Biochemist: The target is the bacterial protein listed as Uncultured bacterium extrachromosomal DNA RGF00026, and the binder is a small designed protein.
Target sequence: MAVNRTRNKAVTLRMTAEELALFQSQFEKSEAKNQTDFVIQLLDEKPIVVNRELSEVLAELKRQGNNLNQIAKQLNQGTPFGEASKRVMNECWVTYRKILEMK
Starting binder sequence: DIEDIDDIIDEIEDIIEDIVDENDELGKVIADHAKNLIKIFRIFAKEAEDGELDEDDADFSKKFFKMAFKELLEILRKLKRKNN

Modelled complex:
């Protein structure tokens, strides 16, 4: 008399009322057949694996943004364009290629 | 040439408006980076027009910005088509 289920493992989640309301509203919008399918769909779309490569790229883009902003300020103040500025620009290009190669 | 870069920038700005409405940290960071690069490009174009950059620096800058904006545009197009 065993229930023959493909999904025979369980996880229990505790939520605040606000978290539960968010979960239910997103589940309804998803049009998934059941909550398990909804959760698996979310995991497939956005794996929770800490994406160290993504974190490194985001940090690099933010650092490069700061460097580019400094170059702009220096150019407006009459500072000559130099090799350090060219190096910053080339590093940006390398980062753009990394992003394009990411899945 | 500068006109090609301006067309690329226009498309970048259009896509940035579309992705700003999404909760995507990578998209927000790339949009901010692209806005900064556009600002710097405008400064370089003015310096080149005013004759403040020598010929080699003006050539380097033009090539860099054209390539950079083309790649940023490609990245933004991919982000816009996520899920496809």
């Amino acid at each position: 008399m065993a229930v023959n289920r493909t999904r025979n493992k369980a996880v229990t989640l505790r939520m605040t009322a606000e978290e539960l309301a968010l979960f239910q509203s997103q589940f309804e919008k998803s049009e998934a057949k059941n909550q398990t399918d909804f959760v698996i769909q979310l995991l497939d779309e956005k794996p929770i694996v800490v994406n160290r490569e993504l974190s490194e790229v985001l940090a690099e883009l933010k650092r490069q943004g700061n460097n580019l902003n400094q170059i702009a300020k220096q150019l407006n103040q009459g500072t000559p364009f130099g090799e350090a500025s060219k190096r910053v620009m080339n590093e940006c290009w390398v980062t753009y290629r990394k992003i394009l190669e990411m899945k | 040439d500068i006109e090609d870069i301006d067309d690329i920038i226009d498309e970048i700005e259009d896509i940035i408006e579309d992705i700003v409405d999404e909760n995507d940290e990578l998209g927000k960071v790339i949009a901010d980076h692209a806005k900064n690069l556009i600002k710097i490009f405008r400064i370089f174009a003015k310096e080149a027009e005013d004759g403040e950059l020598d010929e080699d620096d003006a050539d380097f800058s033009k090539k860099f910005f054209k390539m950079a904006f083309k790649e940023l545009l490609e990245i933004l197009r991919k982000l816009k088509r996520k899920n496809n």
Everything we say about binding rests on computation: the structures and the outcomes alike are predicted, not measured. The first step combines p.Leu26Met/p.Val29Trp on helix 2 of the binder with p.Glu74Gln/p.Ile75Val on helix 3. I'm tempted to drop this combination from the panel. Would that mean missing a better binder?

Structural biologist: No, drop it; predicted binding falls a long way. In the starting design, Leu26 rests against the target's Leu54 and Leu58, and Val29 touches Leu58, Leu61 and Lys62. Glu74 meets Leu100, while Ile75 sits among Tyr96, Ile99 and Leu100. The variant isn't placed reliably against the target, so there are no new contacts to read. Trp29 is far bulkier than valine and may not fit, but that is only an inference, and four substitutions made together can't be separated.

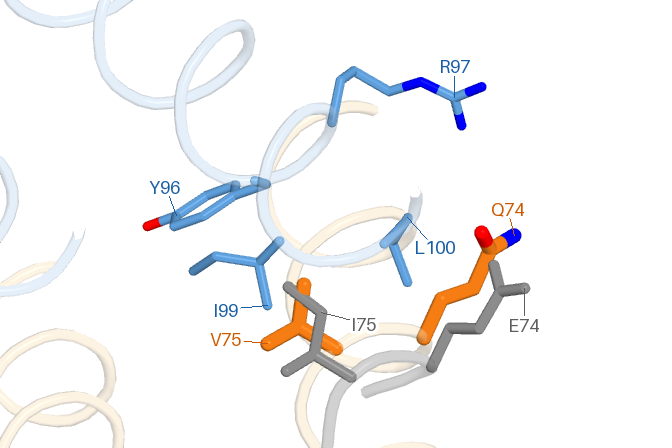
Close-up of p.Glu74Gln and p.Ile75Val near the target's Tyr96, Arg97, Ile99 and Leu100, with the old side chains in gray, the new ones in orange and the target's residues in blue. Only one of the repeated predictions is pictured each time, with dashes for its possible hydrogen bonds; the text follows the consensus of the predictions, so the two can differ.

Biochemist: The next step returns to the starting design and changes position 29 alone. I'd like to know whether the p.Val29Ala variant is expected to keep, gain or lose binding to the target.

Structural biologist: It is likely to keep it, at about the predicted level of the running best. Val29 touches the target's Leu58, Leu61 and Lys62; Ala29 only grazes the two leucines and no longer reaches Lys62. The small side chain gives up contact without a visible penalty, which suggests that this position contributes little by itself in the starting design. The substitution isn't carried forward.

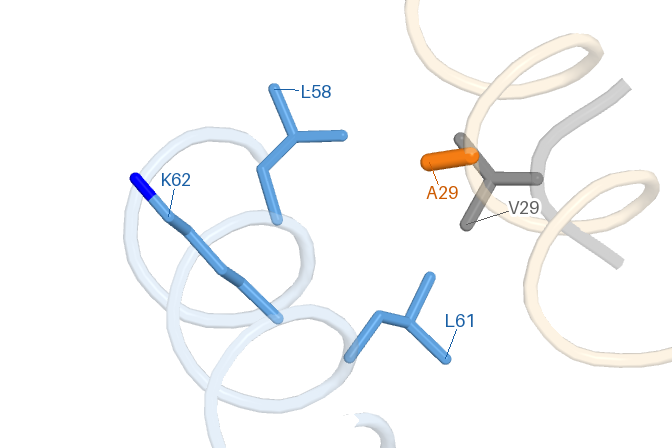
Close-up of p.Val29Ala beside the target's Leu58, Leu61 and Lys62.

Biochemist: Now p.Leu26Tyr/p.Ile40Gln/p.Phe44Leu on helix 2, with p.Glu74Asp on helix 3. If these were made, would you call the result a stronger or weaker binder?

Structural biologist: Weaker, and by a large predicted margin. Tyr26 keeps leucine's contacts with the target's Leu54 and Leu58. Gln40 still touches Leu68 and Ala72 and adds Ile71. Leu44 keeps Leu75 and Phe81 but loses the Ile71 and Met89 that Phe44 reached. Asp74, one carbon shorter than glutamate, hardly meets Leu100, while the binder's Glu71 picks up Arg97. A polar Gln40 against nonpolar neighbors is a plausible part of the trouble, but the step can't isolate it. The starting design remains the running best.

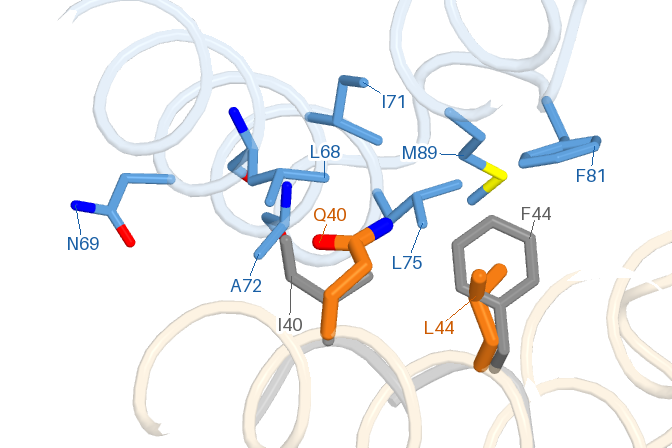
Close-up of p.Ile40Gln and p.Phe44Leu with the target's Leu68, Asn69, Ile71, Ala72, Leu75, Phe81 and Met89.

Biochemist: Position 40 can be examined alone with p.Ile40Arg. Should it go into the affinity-maturation round?

Structural biologist: No; it seems to undermine binding, with a large predicted loss. Ile40 lies in the middle of helix 2, against the target's Leu68 and Ala72. With Arg40, the prediction no longer settles on a dependable placement, so its replacement contacts are unknown. The likely reason is charge: arginine brings a positive group to a spot where isoleucine met nonpolar side chains. This time only one residue differs, so the loss belongs to it. The running best is unchanged.

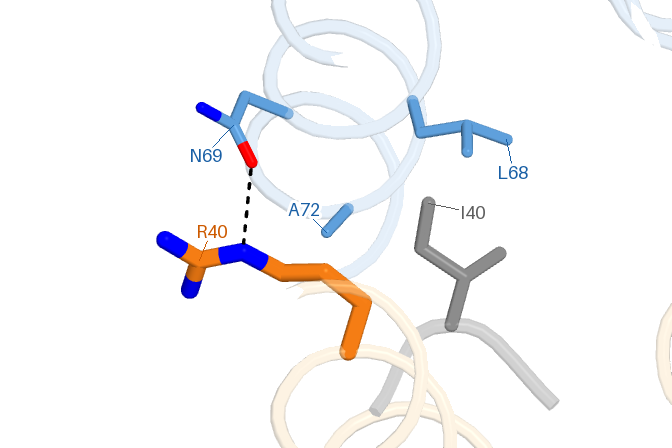
Close-up of p.Ile40Arg near the target's Leu68, Asn69 and Ala72.

Biochemist: On helix 3, p.Ala68Ile enlarges a small side chain. Following that substitution, how does the binder compare with the running best in its binding to the target?

Structural biologist: It is predicted to bind worse, a plain loss rather than a collapse. Ala68 touches the target's Tyr96; Ile68 touches both Trp93 and Tyr96, and the binder's Leu37 also gains Tyr96. Against that, Glu71 loses its hydrogen bond to Trp93. More nonpolar contact therefore doesn't bring better predicted binding here. The added bulk may disturb a close fit, though the contacts alone don't prove it. Ala68 stays.

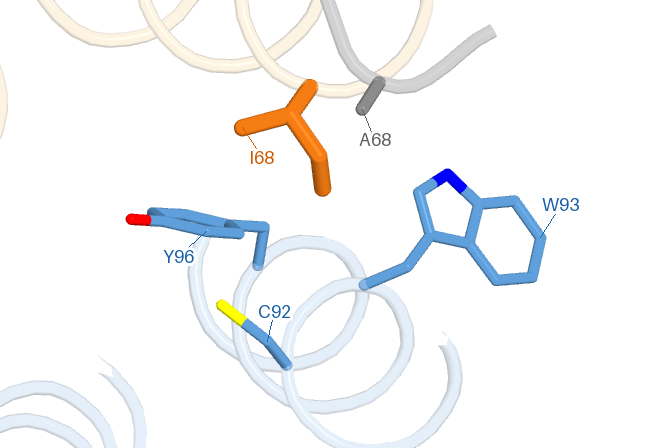
Close-up of p.Ala68Ile with the target's Cys92, Trp93 and Tyr96.

Biochemist: The next combination is p.Asn36Tyr on helix 2 with p.Asp57Glu/p.Glu71Arg/p.Ile75Val on helix 3. How does it alter the way the binder recognises the target?

Structural biologist: Predicted recognition worsens badly. Before the change, Asn36 only brushes the target's Gly65. Asp57 touches Phe81 and forms a salt bridge with Lys86. Glu71 hydrogen-bonds to Trp93 and also touches Tyr96 and Leu100, while Ile75 meets Tyr96, Ile99 and Leu100. The model gives no trustworthy placement afterward. Arg71 swaps a negative charge for a positive one in the neighborhood of the target's Arg97, which may hurt, but the four changes can't be told apart. None is kept.

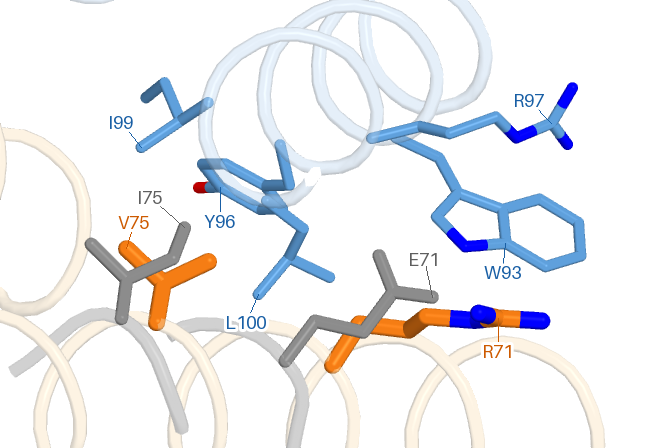
Close-up of p.Glu71Arg and p.Ile75Val with the target's Trp93, Tyr96, Arg97, Ile99 and Leu100.

Biochemist: Then p.Glu71Trp, alone on the starting design. If I leave it out of the panel, do I miss a better binder?

Structural biologist: No; it is predicted to bind about the same. Trp71 keeps Glu71's contacts with the target's Trp93, Tyr96 and Leu100 and adds Arg97, but the side-chain hydrogen bond to Trp93 goes. Nearby, the binder's Phe64 now touches Trp93, and its backbone hydrogen-bonds to that residue. The broad aromatic surface may offset the lost polar contact. With no predicted gain, Glu71 remains in the running best.

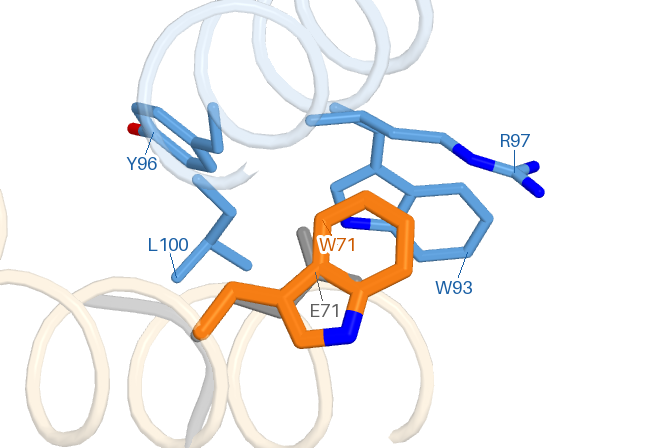
Close-up of p.Glu71Trp with the target's Trp93, Tyr96, Arg97 and Leu100.

Biochemist: Further up helix 3 is p.Ser61Tyr. Is this variant expected to keep, gain or lose binding?

Structural biologist: It is likely to gain binding, according to the prediction. Ser61 barely meets the target's Phe81. Tyr61 covers Phe81, Lys86 and Met89 and hydrogen-bonds to Ser85. Elsewhere, the binder's His33 and Asn36 reach Leu68, and Leu37 reaches Tyr96. Phe44 gives up Leu75 and Met89, and Asp57 gives up its contact with Phe81. A large aromatic side chain with a polar end plausibly suits this mixed patch better than a small serine. Tyr61 is carried forward, making this the new running best.

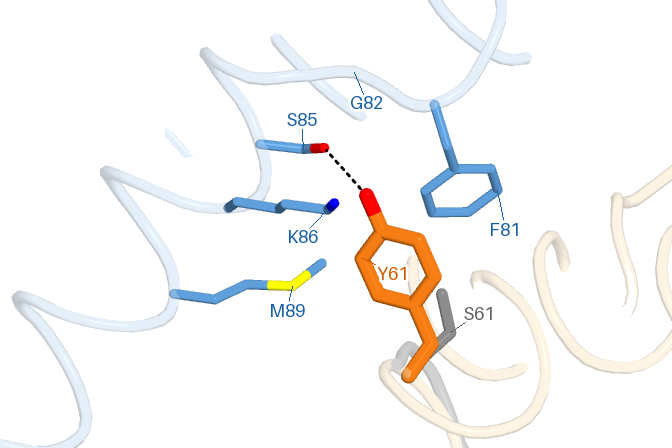
Close-up of p.Ser61Tyr with the target's Phe81, Gly82, Ser85, Lys86 and Met89.

Biochemist: With Tyr61 in place, the next step is p.Glu47Phe, near the end of helix 2. Would you call the result stronger or weaker?

Structural biologist: Neither; the predicted binding is comparable. Glu47 already lies against the target's Phe81, and Phe47 does the same. Tyr61 loses its hydrogen bond to Ser85 in this model. Swapping a charged side chain for an aromatic one keeps the same neighbor, so the site appears tolerant of both. Glu47 stays in the running best.

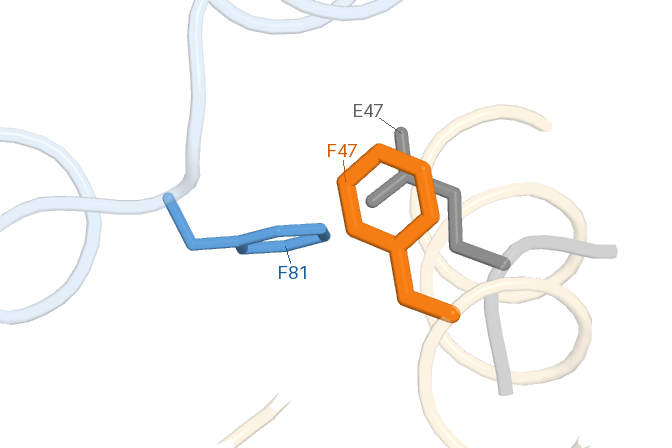
Close-up of p.Glu47Phe beside the target's Phe81.

Biochemist: On helix 3, p.Met67Lys puts a charge where there was none. Does it belong in the affinity-maturation round?

Structural biologist: Optional; predicted binding seems unaffected. Met67 touches the target's Trp93, and so does Lys67. The hydrogen bond between Tyr61 and the target's Ser85 is again absent. Lysine has a long hydrocarbon stretch before its charge, which may be enough to preserve contact with the tryptophan. The running best keeps Met67.

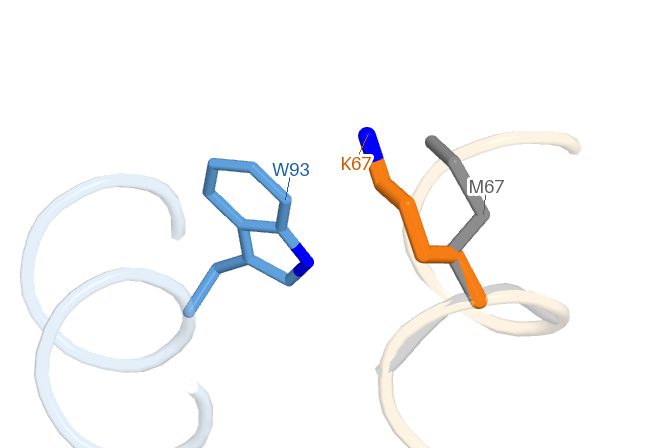
Close-up of p.Met67Lys beside the target's Trp93.

Biochemist: Back on helix 2, p.Lys39Ile goes the other way, from charged to nonpolar. How does the binder then compare with the running best?

Structural biologist: It is predicted to bind better. Lys39 hydrogen-bonds to the target's Asn69; Ile39 gives that up and touches Ala72 instead. Farther away, the binder's Glu71 loses a contact with Arg97. The likely inference is that a nonpolar side chain beside Ala72 is worth more here than the polar contact it replaces. Ile39 joins Tyr61 in the new running best.

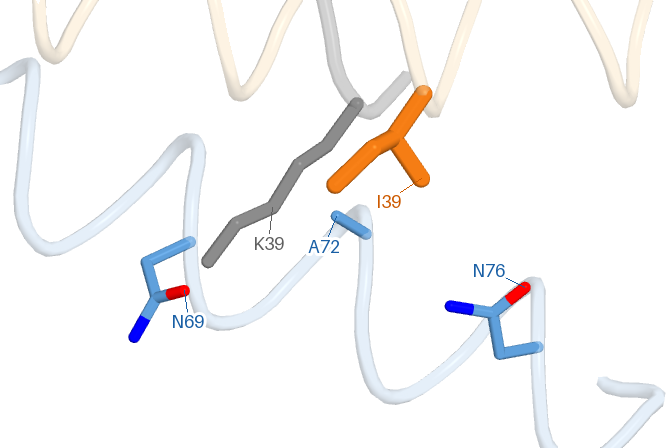
Close-up of p.Lys39Ile with the target's Asn69, Ala72 and Asn76.

Biochemist: Position 40 comes up again, now as p.Ile40Met. Does this change how the binder recognises the target?

Structural biologist: Predicted recognition is essentially unchanged. In the current running best, Ile40 touches the target's Ile71, Ala72, Leu75, Phe81 and Met89. Met40 keeps all of these except Phe81 and adds Leu68. The binder's Leu53 also leaves Phe81, and Tyr61 loses its hydrogen bond to Ser85. Methionine is nonpolar too, which may be why it is tolerated where arginine was not. Ile40 is retained.

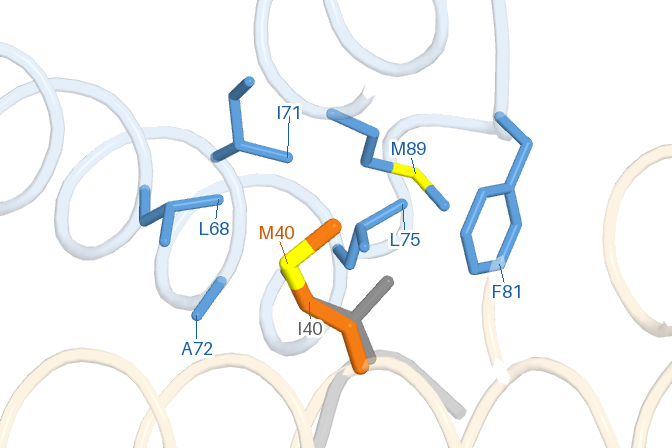
Close-up of p.Ile40Met with the target's Leu68, Ile71, Ala72, Leu75, Phe81 and Met89.

Biochemist: The next step is p.Phe64Leu on helix 3. I'm inclined to drop it; would that be a mistake?

Structural biologist: No, drop it; predicted binding plainly declines. Phe64 touches the target's Met89, whereas Leu64 touches Lys86, Met89 and Asn90. Glu47 gains a hydrogen bond to the backbone of Phe81, Phe65 gains Phe81, and Glu71 gains Tyr96. In exchange, Ile40 loses Met89, Ile43 loses Phe81, and Tyr61 loses its hydrogen bond to Ser85. The mixed contact changes don't explain the decline. Losing the aromatic ring is a possible cause, so Phe64 stays.

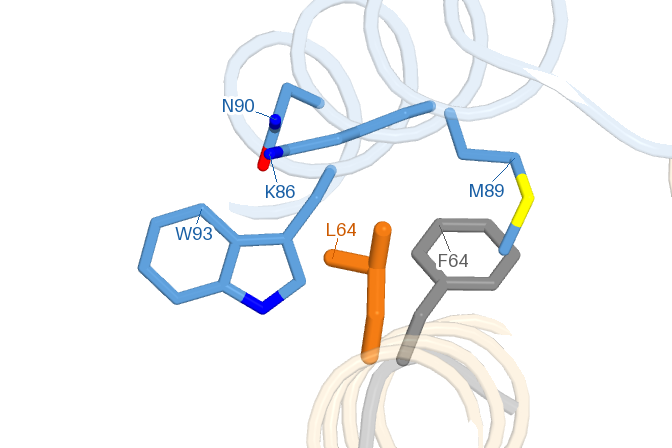
Close-up of p.Phe64Leu with the target's Lys86, Met89, Asn90 and Trp93.

Biochemist: Another combination follows: p.Val29Leu/p.Asn36Leu/p.Ile43Asn on helix 2 and p.Lys78Arg on helix 3. Should we expect it to keep, gain or lose binding?

Structural biologist: A gain is likely in the predictions. Leu29 holds the target's Leu61 and Lys62 and adds Leu58. Leu36 touches Leu68 and Asn69, as Asn36 did. Asn43 keeps Leu75, leaves Phe81, and exchanges contact with Asn76 for a hydrogen bond to it. Arg78 touches Leu100 and hydrogen-bonds to its backbone, where Lys78 barely reached.

Elsewhere, Ile40 gains Leu68 but loses Met89. Glu47 gains Pro80 and a hydrogen bond to the backbone of Phe81, while His33 loses its contact with Gly65 and its hydrogen bond to that residue's backbone. Better-matched side chains at several points may add up, but no single substitution can claim the gain. All four enter the new running best, alongside Ile39 and Tyr61.

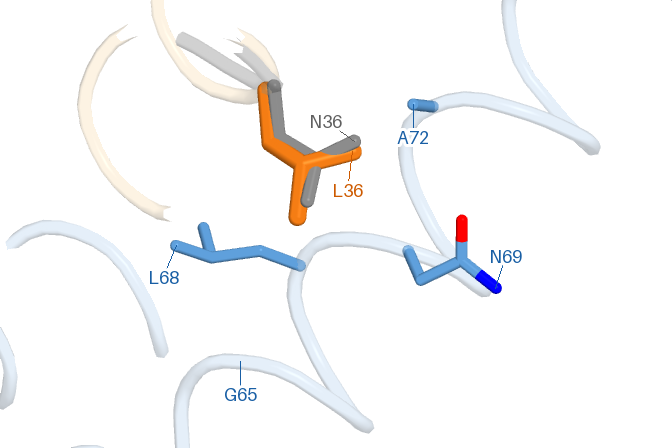
Close-up of p.Asn36Leu with the target's Gly65, Leu68, Asn69 and Ala72.

Biochemist: On that background comes p.Glu25Leu/p.Ile30Asp/p.Asn43Val on helix 2 with p.Tyr61Leu on helix 3. Stronger or weaker?

Structural biologist: Weaker, with a large predicted loss. Glu25 touches the target's Leu58 and forms a salt bridge with Lys62. Ile30 sits against Leu61 and Tyr96. Asn43 meets Leu75 and hydrogen-bonds to Asn76, and Tyr61 covers Phe81 and Lys86. The variant has no reliable predicted placement, so the fate of these contacts is unknown. A charged Asp30 facing Leu61 and Tyr96 is one likely problem, but the blame can't be divided. The running best stands.

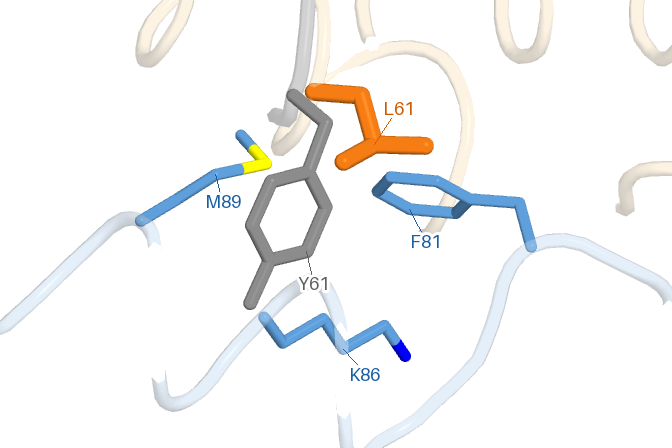
Close-up of p.Tyr61Leu, with the variant laid onto the earlier design's pose, near the target's Phe81, Lys86 and Met89.

Biochemist: Next is p.Ile40Val, a trim of one carbon. Should it go into the maturation round?

Structural biologist: Optional; predicted binding seems unaffected. Val40 keeps the target's Ala72 and Leu75 but gives up Leu68, Ile71 and Phe81. The binder's Leu37 also loses Leu68 and Tyr96, while His33 regains Gly65, including a hydrogen bond to its backbone. Valine preserves the nonpolar character of the position, which may matter more than the exact number of neighbors. Ile40 remains.

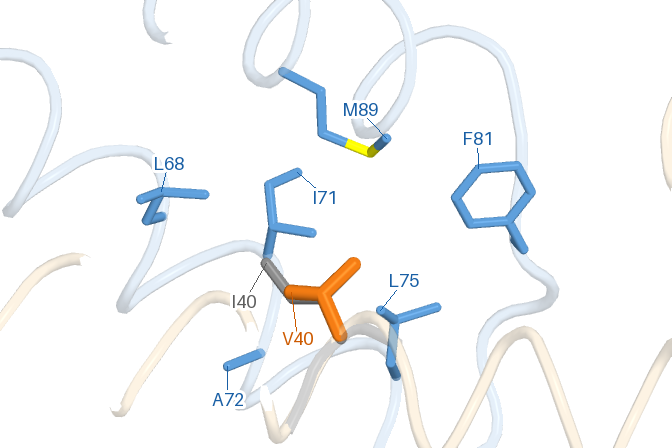
Close-up of p.Ile40Val with the target's Leu68, Ile71, Ala72, Leu75, Phe81 and Met89.

Biochemist: Then p.Ile30Gln, which tests position 30 alone. How does it compare with the running best?

Structural biologist: It is predicted to bind worse, and plainly so. Gln30 still touches the target's Leu61 and Tyr96, just as Ile30 does. His33 gains contact with Gly65 and a hydrogen bond to its backbone, and Tyr61 gains Met89, while Ile40 loses Phe81. Since the immediate neighbors are the same, the likely issue is polarity: glutamine is a poorer match than isoleucine for this largely nonpolar spot. Ile30 stays.

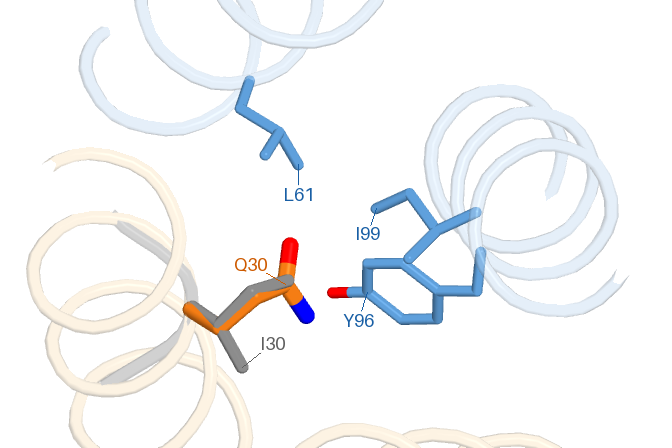
Close-up of p.Ile30Gln with the target's Leu61, Tyr96 and Ile99.

Biochemist: Which design stands as the overall best, and what does it carry?

Structural biologist: It is the running best that went into that step, with p.Val29Leu/p.Asn36Leu/p.Lys39Ile/p.Ile43Asn/p.Ser61Tyr/p.Lys78Arg relative to the start. Its predicted binding is far better than the starting design's.
Final binder sequence: DIEDIDDIIDEIEDIIEDIVDENDELGKLIADHAKLLIIIFRNFAKEAEDGELDEDDADFYKKFFKMAFKELLEILRRLKRKNN

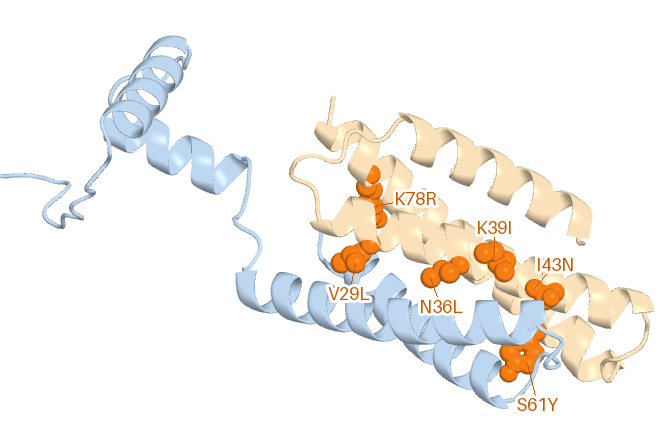
The whole final complex, with the target in pale blue, the binder in pale orange and the side chains that differ from the start shown as orange spheres.

Biochemist: So what does this target want from a binder?

Structural biologist: The predictions favor two helices with a nonpolar core and polar contacts placed around it. On helix 2, position 30 should stay nonpolar against the target's Leu61 and Tyr96. Position 40 accepts isoleucine, methionine or valine, but arginine is strongly disfavored. Isoleucine at 39 is favored beside Ala72. Leucines at 29 and 36, asparagine at 43 and arginine at 78 belong to a favorable set, though their separate worth is unknown.

On helix 3, tyrosine at 61 is favored over serine near Phe81 and Lys86, phenylalanine at 64 over leucine, and alanine at 68 over isoleucine. Positions 47 and 67 look tolerant, and 71 accepts glutamate or tryptophan. The final model also keeps salt bridges from Glu25 to the target's Lys62 and from Asp57 to Lys86; these are sensible to preserve, though neither was tested alone. Above all, avoid charge at position 40, polarity at 30 and extra bulk at 68.